A leucine in a surface loop lay at the heart of the site on the target, a bacterial thioredoxin family protein. The structures and binding outcomes described here were all computed, and none was measured in an experiment.

Target sequence: MIVEMLHTEGCPHAEEYLPRLRRLVAEAGVSDPVRVRMVADAEEAQRERFLGSPTVRVDRRDVDPGADARRDYGLSCRLYRGPSGVSGMPPDDWVLALLRSMGAVADHERAPEGTC

Starting minibinder, 66 residues: SDDEKLMSYQIYVYKKILENISDDSEDRDAAYKILEAGLRAYRKKRGYSPEAIERYVKRIIEELKQ

Backbone model:
């Protein structure tokens, strides 16, 4: 399982969020470290389909279930609209749900052992 | 000229982002604060003076609201 955080140079929301993301990853039972990647320019933002900083992906899937419908790629902060309003960080529930969904699929495929 | 191209790019990107935010005034106020913080941090990491940063942010925000 590959967990990534993409961010702009010096983004304060990404700097604040990274420790929280690491805690969520650990809470979900994921042992792989979070990969932190900087998006440095506008061309890279288009190539990465970068919706702004921070972006969180689990096995290349954005934690925002609506992300595939968006086309506003750019070298910017990202706005997340969660249940409690607009934030610069994704809701915890989105991250945990995706981690648990992808983890459950991987465990099922990679643990062929029956109950013995 | 390069600064003007970057400013035009930032305005374009931020207009697209704001199209995805509801018309609710609290949501839009929160959005502007988040975007301003990002703009300031980006320019600060590039070594711009506080005065240059505030001029850049002010121009972008004015364009976004008009």
């Amino acid at each position: 399982m590959i967990v990534e955080m993409l961010h702009t140079e010096g983004c304060p929301h990404a700097e604040e969020y990274l420790p929280r993301l690491r805690r969520l990853v650990a809470e979900a039972g994921v042992s792989d470290p979070v990969r932190v990647r900087m998006v440095a320019d506008a061309e890279e933002a288009q190539r990465e389909r970068f919706l702004g900083s921070p972006t969180v992906r689990v096995d290349r899937r954005d934690v925002d279930p609506g992300a595939d419908a968006r086309r506003d790629y750019g070298l910017s902060c990202r706005l997340y609209r969660g249940p409690s309003g607009v934030s610069g960080m994704p809701p915890d529930d989105w991250v945990l749900a995706l981690l648990r969904s992808m983890g459950a699929v991987a465990d099922h495929e990679r643990a062929p052992e029956g109950t013995c | 000229s390069d600064d003007e191209k970057l400013m035009s790019y930032q305005i374009y990107v931020y207009k697209k982002i704001l199209e995805n935010i509801s018309d609710d005034s609290e949501d839009r106020d929160a959005a502007y604060k988040i975007l301003e913080a990002g703009l300031r941090a980006y320019r600060k990491k590039r070594g711009y003076s506080p005065e240059a940063i505030e001029r850049y942010v002010k121009r972008i925000i004015e364009e976004l609201k008009q």

The binder's first two helices and their connecting loop gathered around this leucine, target Leu79. Helix 1 also followed the target loop from Asp72 to Ser76, while helix 2 reached from target Val86 past His13 to Glu9.

## Mutant 1: positions 34 and 35

Engineered into the starting design, p.Ile34Val and p.Leu35Arg loosened predicted binding. In helix 2, Ile34 had nestled among target His13, Leu79 and Val86 through Gly88, with Leu35 also against Leu79. The mutant could not be placed reliably. Reduced packing or a charge beside the leucine could have been responsible.

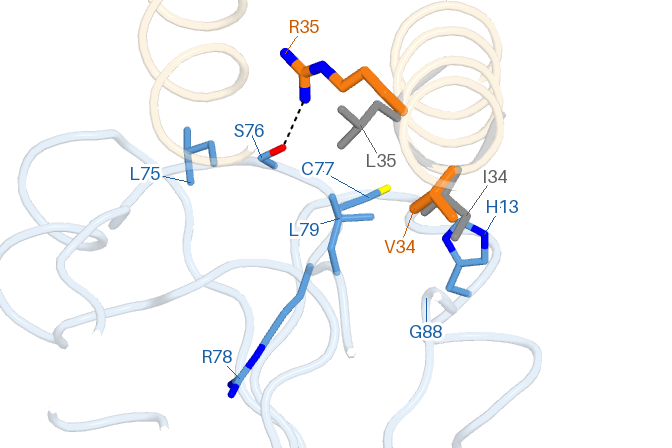
The p.Ile34Val and p.Leu35Arg swaps near target His13 and Leu79, with old side chains gray, new ones orange and target residues blue. In every panel, a dashed line is a polar contact in that particular model; the text goes by what most predictions agree on, which may be fewer bonds.

## Mutant 2: position 27

According to the structural model, p.Asp27Phe decreased binding. Asp27 of helix 2 had rested against target Val86. Although a hydrophobic ring might seem a good partner for valine, no convincing complex emerged, perhaps because there was too little room.

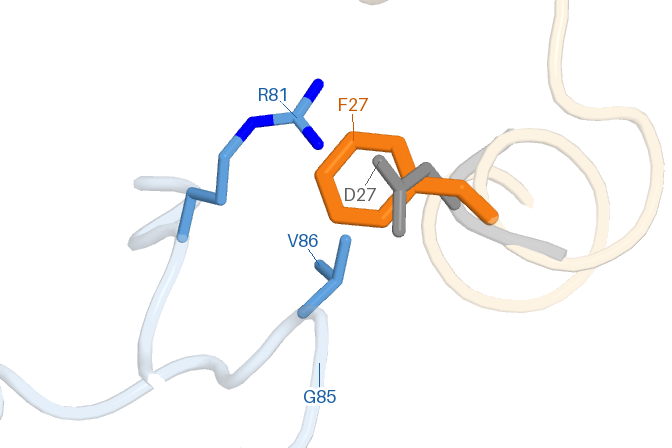
The p.Asp27Phe swap beside target Arg81 and Val86.

## Mutant 3: positions 14 and 46

The mutant carrying p.Tyr14Leu and p.Arg46Pro was predicted to bind far worse. Tyr14 of helix 1 had lain against target Ser76, while Arg46 of helix 2 had only grazed target Glu9. The new arrangement was uncertain. Losing the ring could have cost packing, and proline could have distorted the helix.

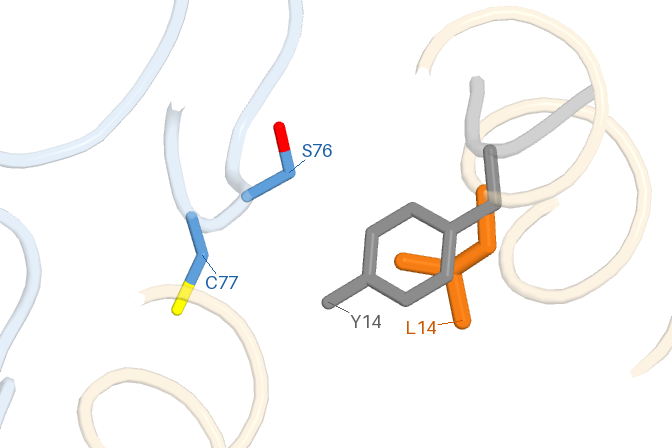
The p.Tyr14Leu swap near target Ser76 and Cys77, with the mutant laid onto the earlier design's pose.

## Mutant 4: position 30

The p.Ala30Lys swap left the binder's modelled hold as it was. Like alanine, Lys30 in helix 2 touched target Val86, and it added a hydrogen bond to the backbone of target Ser84. Competition from water may have made that bond worth little, and the swap was not kept.

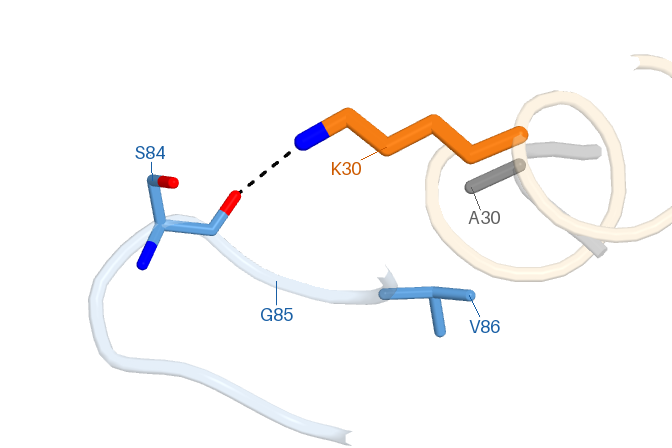
The p.Ala30Lys swap beside target Ser84, Gly85 and Val86.

## Mutant 5: position 37

With p.Ala37Gly, the binder was expected to bind much as before. Ala37 of helix 2 had merely brushed target Pro12 and His13, so there was presumably little to lose. Glycine made no lasting contact, and binder Gln10 lost its hydrogen bond to the backbone of target Leu75 at no evident cost. Alanine stayed.

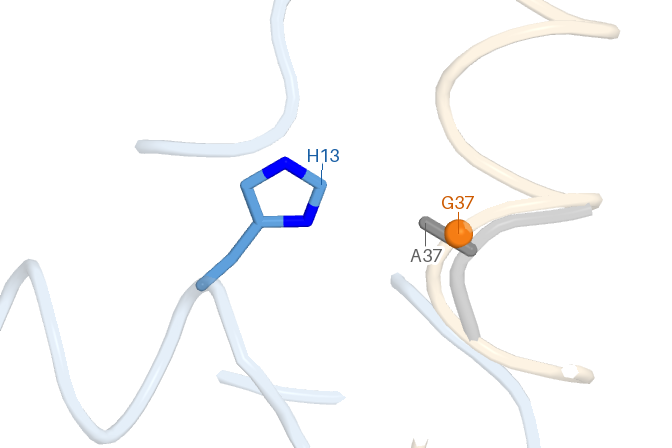
The p.Ala37Gly swap near target His13.

## Mutant 6: position 34

Introduced alone, p.Ile34Phe greatly loosened predicted binding. Isoleucine had fitted between target His13, Leu79 and the Val86 loop, whereas the mutant found no dependable placement. The larger, rigid ring probably overfilled this niche.

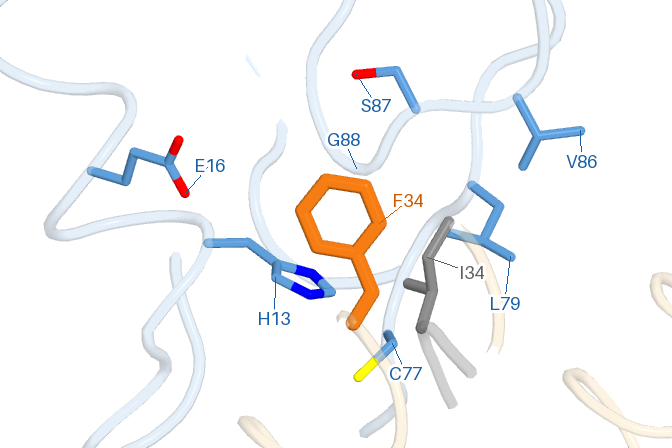
The p.Ile34Phe swap among target His13, Leu79, Val86 and Gly88.

## Mutant 7: positions 9 and 34

In the model, p.Tyr9Ser with p.Ile34Ser decreased binding. Tyr9 of helix 1 had touched target Ala42 and hydrogen-bonded to the backbone of Leu75. The new contacts could not be trusted, but small, polar serine seemed unlikely to replace either tyrosine's reach or isoleucine's packing against target Leu79.

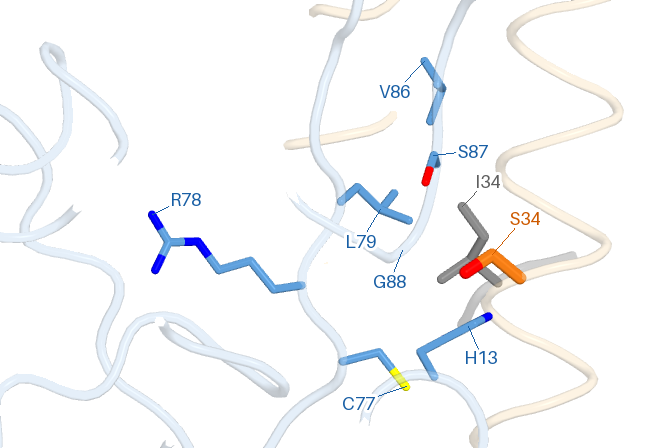
The p.Ile34Ser swap near target His13, Leu79 and Val86.

## Mutant 8: position 27

The p.Asp27Tyr mutant probably bound worse, judging by the prediction. The aspartate's contact with target Val86 gave way to a poorly defined complex. Tyrosine thus echoed phenylalanine, suggesting that aromatic bulk was unwelcome with or without a hydroxyl.

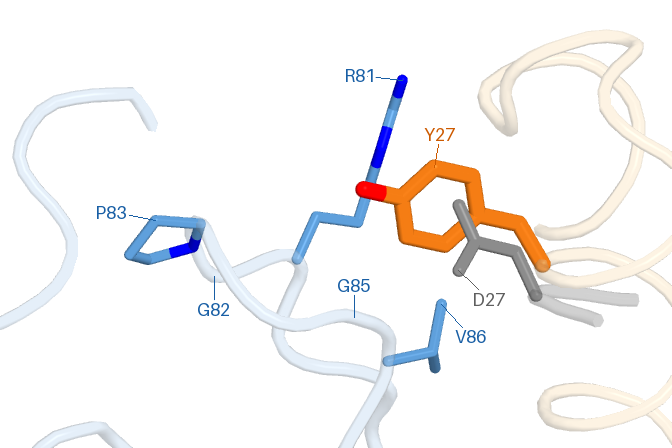
The p.Asp27Tyr swap beside target Arg81, Pro83 and Val86.

## Mutant 9: position 22

The p.Ser22Glu swap left the computed hold about the same. Ser22, in the binder's connecting loop, had hydrogen-bonded to target Arg81. Glutamate found no regular partner despite its complementary charge, so the bond appeared dispensable. The starting design remained the best design so far.

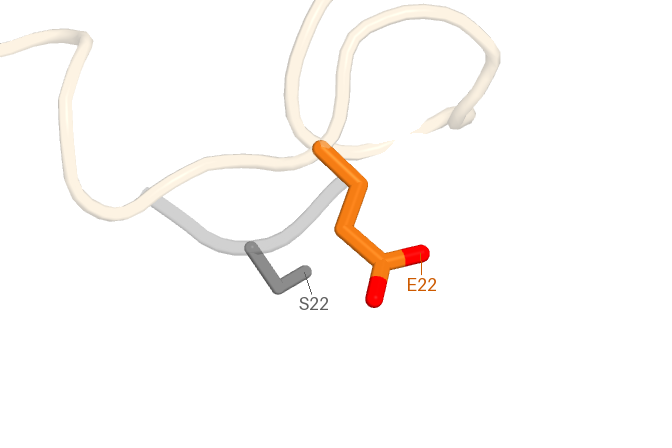
The p.Ser22Glu swap, with the old binder laid onto the new pose and no target residue close enough to draw.

## Mutant 10: positions 35 and 37

With p.Leu35Phe and p.Ala37Lys, the binder was predicted to bind more avidly. Phe35 maintained the contact with target Leu79. Lys37 stretched along target Pro12 and His13, which alanine had scarcely reached, and formed a salt bridge with Glu16. That pairing offered a plausible explanation, although neither swap was tested alone. Both were carried forward.

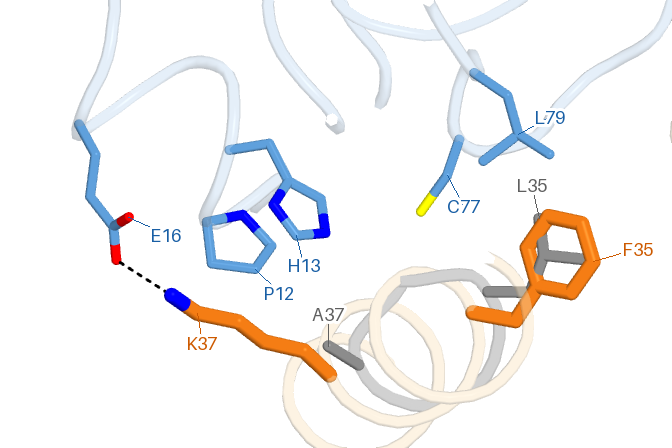
The p.Leu35Phe and p.Ala37Lys swaps near target Pro12, His13, Glu16 and Leu79.

## Mutant 11: positions 21 and 38

Built into the best design so far, p.Ile21His and p.Gly38Ile sharply loosened modelled binding. Ile21 in the binder's loop had leaned on target Leu79, and Gly38 of helix 2 had skimmed target Pro12, His13 and Cys77. No reliable complex resulted. Histidine may have suited the leucine poorly, or isoleucine may have crowded the close approach that glycine allowed.

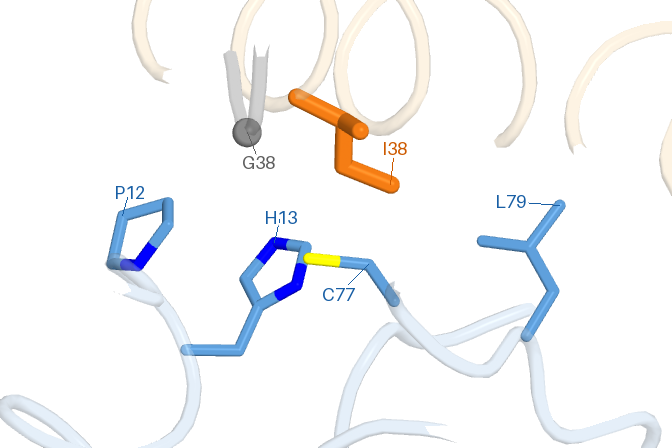
The p.Gly38Ile swap facing target Pro12, His13, Cys77 and Leu79.

## Mutant 12: position 9

According to the model, p.Tyr9Met decreased binding. Tyrosine had packed against target Ala42 and Leu75 and bonded to the latter's backbone. Methionine, lacking both ring and hydroxyl, sustained none of this, and binder Val13 also lost touch with target Gly74. Tyr9 therefore appeared to anchor this part of helix 1.

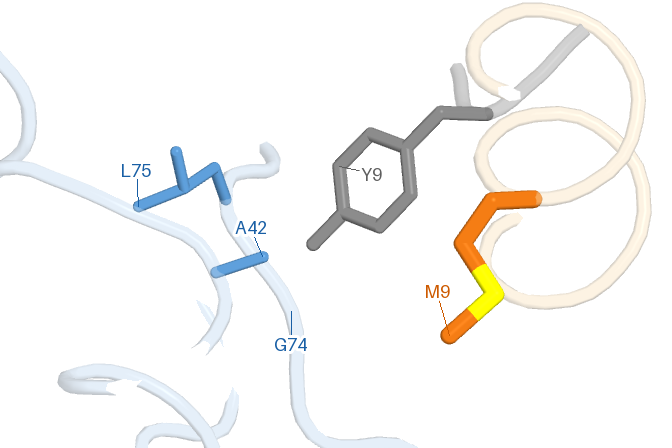
The p.Tyr9Met swap near target Ala42, Gly74 and Leu75.

## Mutant 13: position 41

The p.Ala41Gly mutant was predicted to bind far better. Ala41 of helix 2 had pressed on target Pro12, whereas glycine only brushed Glu9, Gly10 and Pro12. Elsewhere, binder Tyr14 and Phe35 gained packing against target Cys77, and Tyr14 hydrogen-bonded to its backbone, although binder Ile17 parted from target Asp72. Glycine usually destabilizes helices, but removing a methyl group here may have let the binder settle closer. This became the best design so far.

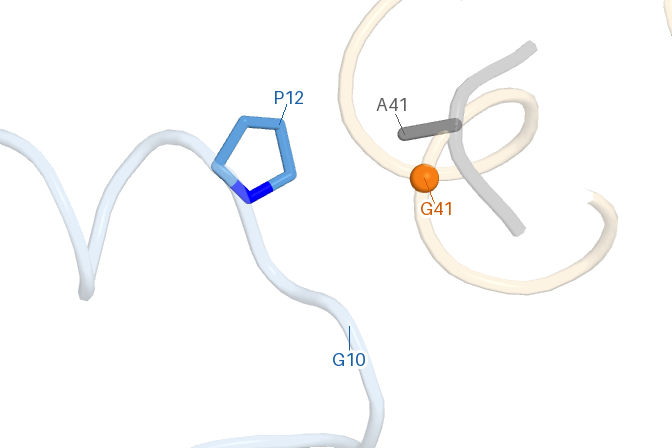
The p.Ala41Gly swap opposite target Gly10 and Pro12.

## Mutant 14: position 27

The p.Asp27Ser swap left the predicted hold essentially unchanged. Asp27 by now formed a salt bridge with target Arg81 as well as touching Val86, and serine hardly reached either. Taken with the aromatic mutants, this suggested that compactness mattered more than charge. Aspartate was retained.

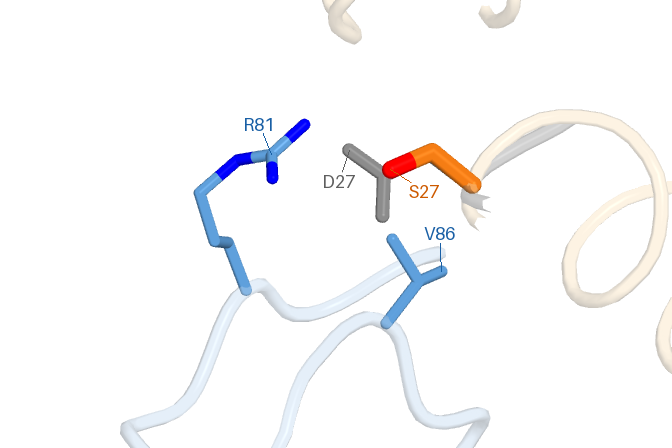
The p.Asp27Ser swap beside target Arg81 and Val86.

## Mutant 15: positions 9 and 45

With p.Tyr9Leu and p.Lys45His, the binder was expected to bind less avidly. Leu9 lost tyrosine's contacts with target Leu75 and only grazed Ala42. In helix 2, His45 preserved lysine's packing against target Glu9 and Gly10 and added a hydrogen bond to Glu9. The methionine mutant made the missing tyrosine the likelier cause, though these swaps were not separated.

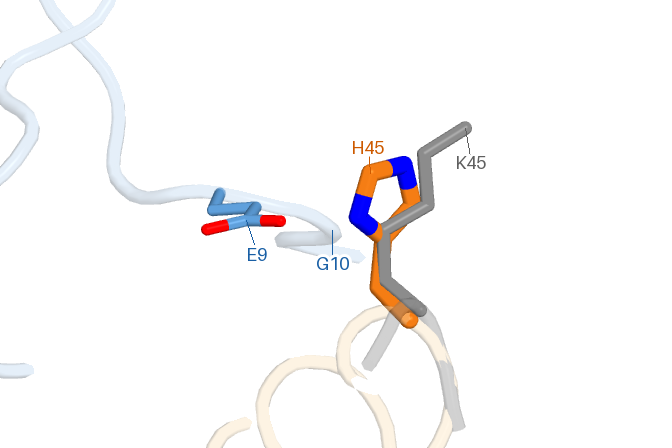
The p.Lys45His swap beside target Glu9 and Gly10.

## Mutant 16: position 52

Added to the best design so far, p.Ala52Thr tightened predicted binding. Neither residue at this helix 3 position made persistent contact with the target, and binder Phe35 lost its packing against target Cys77. The contacts did not explain the gain. The swap was kept.

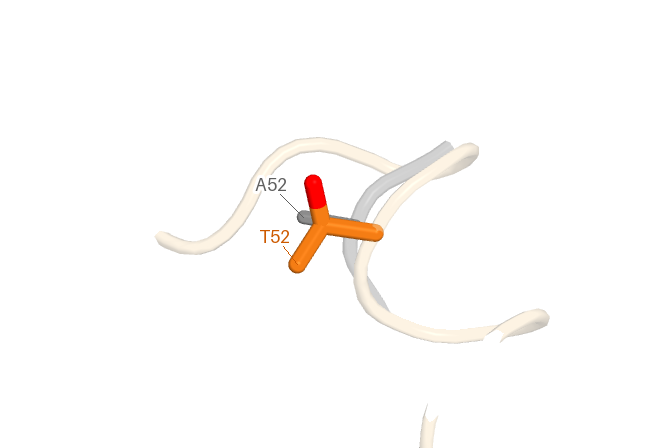
The p.Ala52Thr swap, with no target residue near enough to draw.

## What the predictions favored

The best design overall combined p.Leu35Phe, p.Ala37Lys, p.Ala41Gly and p.Ala52Thr, and was predicted to bind far better than the starting design.

Final sequence: SDDEKLMSYQIYVYKKILENISDDSEDRDAAYKIFEKGLRGYRKKRGYSPETIERYVKRIIEELKQ

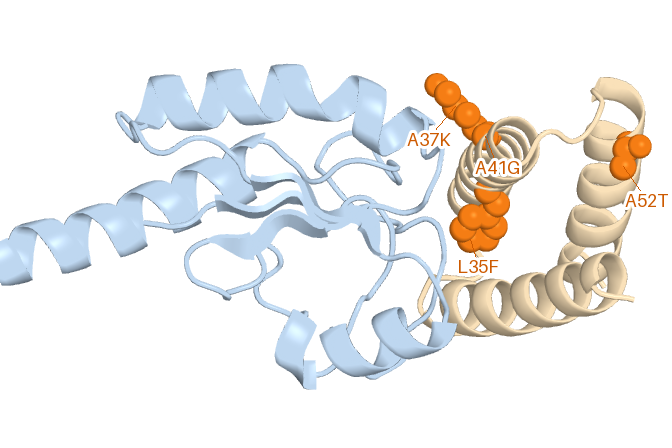
The final complex, with the target pale blue, the binder pale orange and side chains that differ from the start as orange spheres.

The predictions favored a hydrophobic cluster around target Leu79, supplied by binder Ile17, Ile21, Ala31, Ile34 and Phe35. Binder tyrosines at 9 and 14 combined packing with hydrogen bonds to the target backbone at Leu75 and Cys77. Basic side chains complemented the target's acids, with binder Lys37 meeting Glu16, and Lys45 and Arg46 meeting Glu9. Near target Pro12, glycine was preferred at binder position 41 and possibly at 38. Away from the interface, threonine was favored at 52.

The clearest things to avoid were aromatic bulk at binder positions 27 and 34 and the loss of Tyr9. Smaller residues at 34, arginine at 35, leucine at 14, histidine at 21 or 45, isoleucine at 38 and proline at 46 were suspect, but were tested only in pairs. Polar contacts from binder positions 22, 27 and 30 to target Arg81 or Ser84 made little difference to predicted binding, which seemed to depend more on a close, uncrowded fit.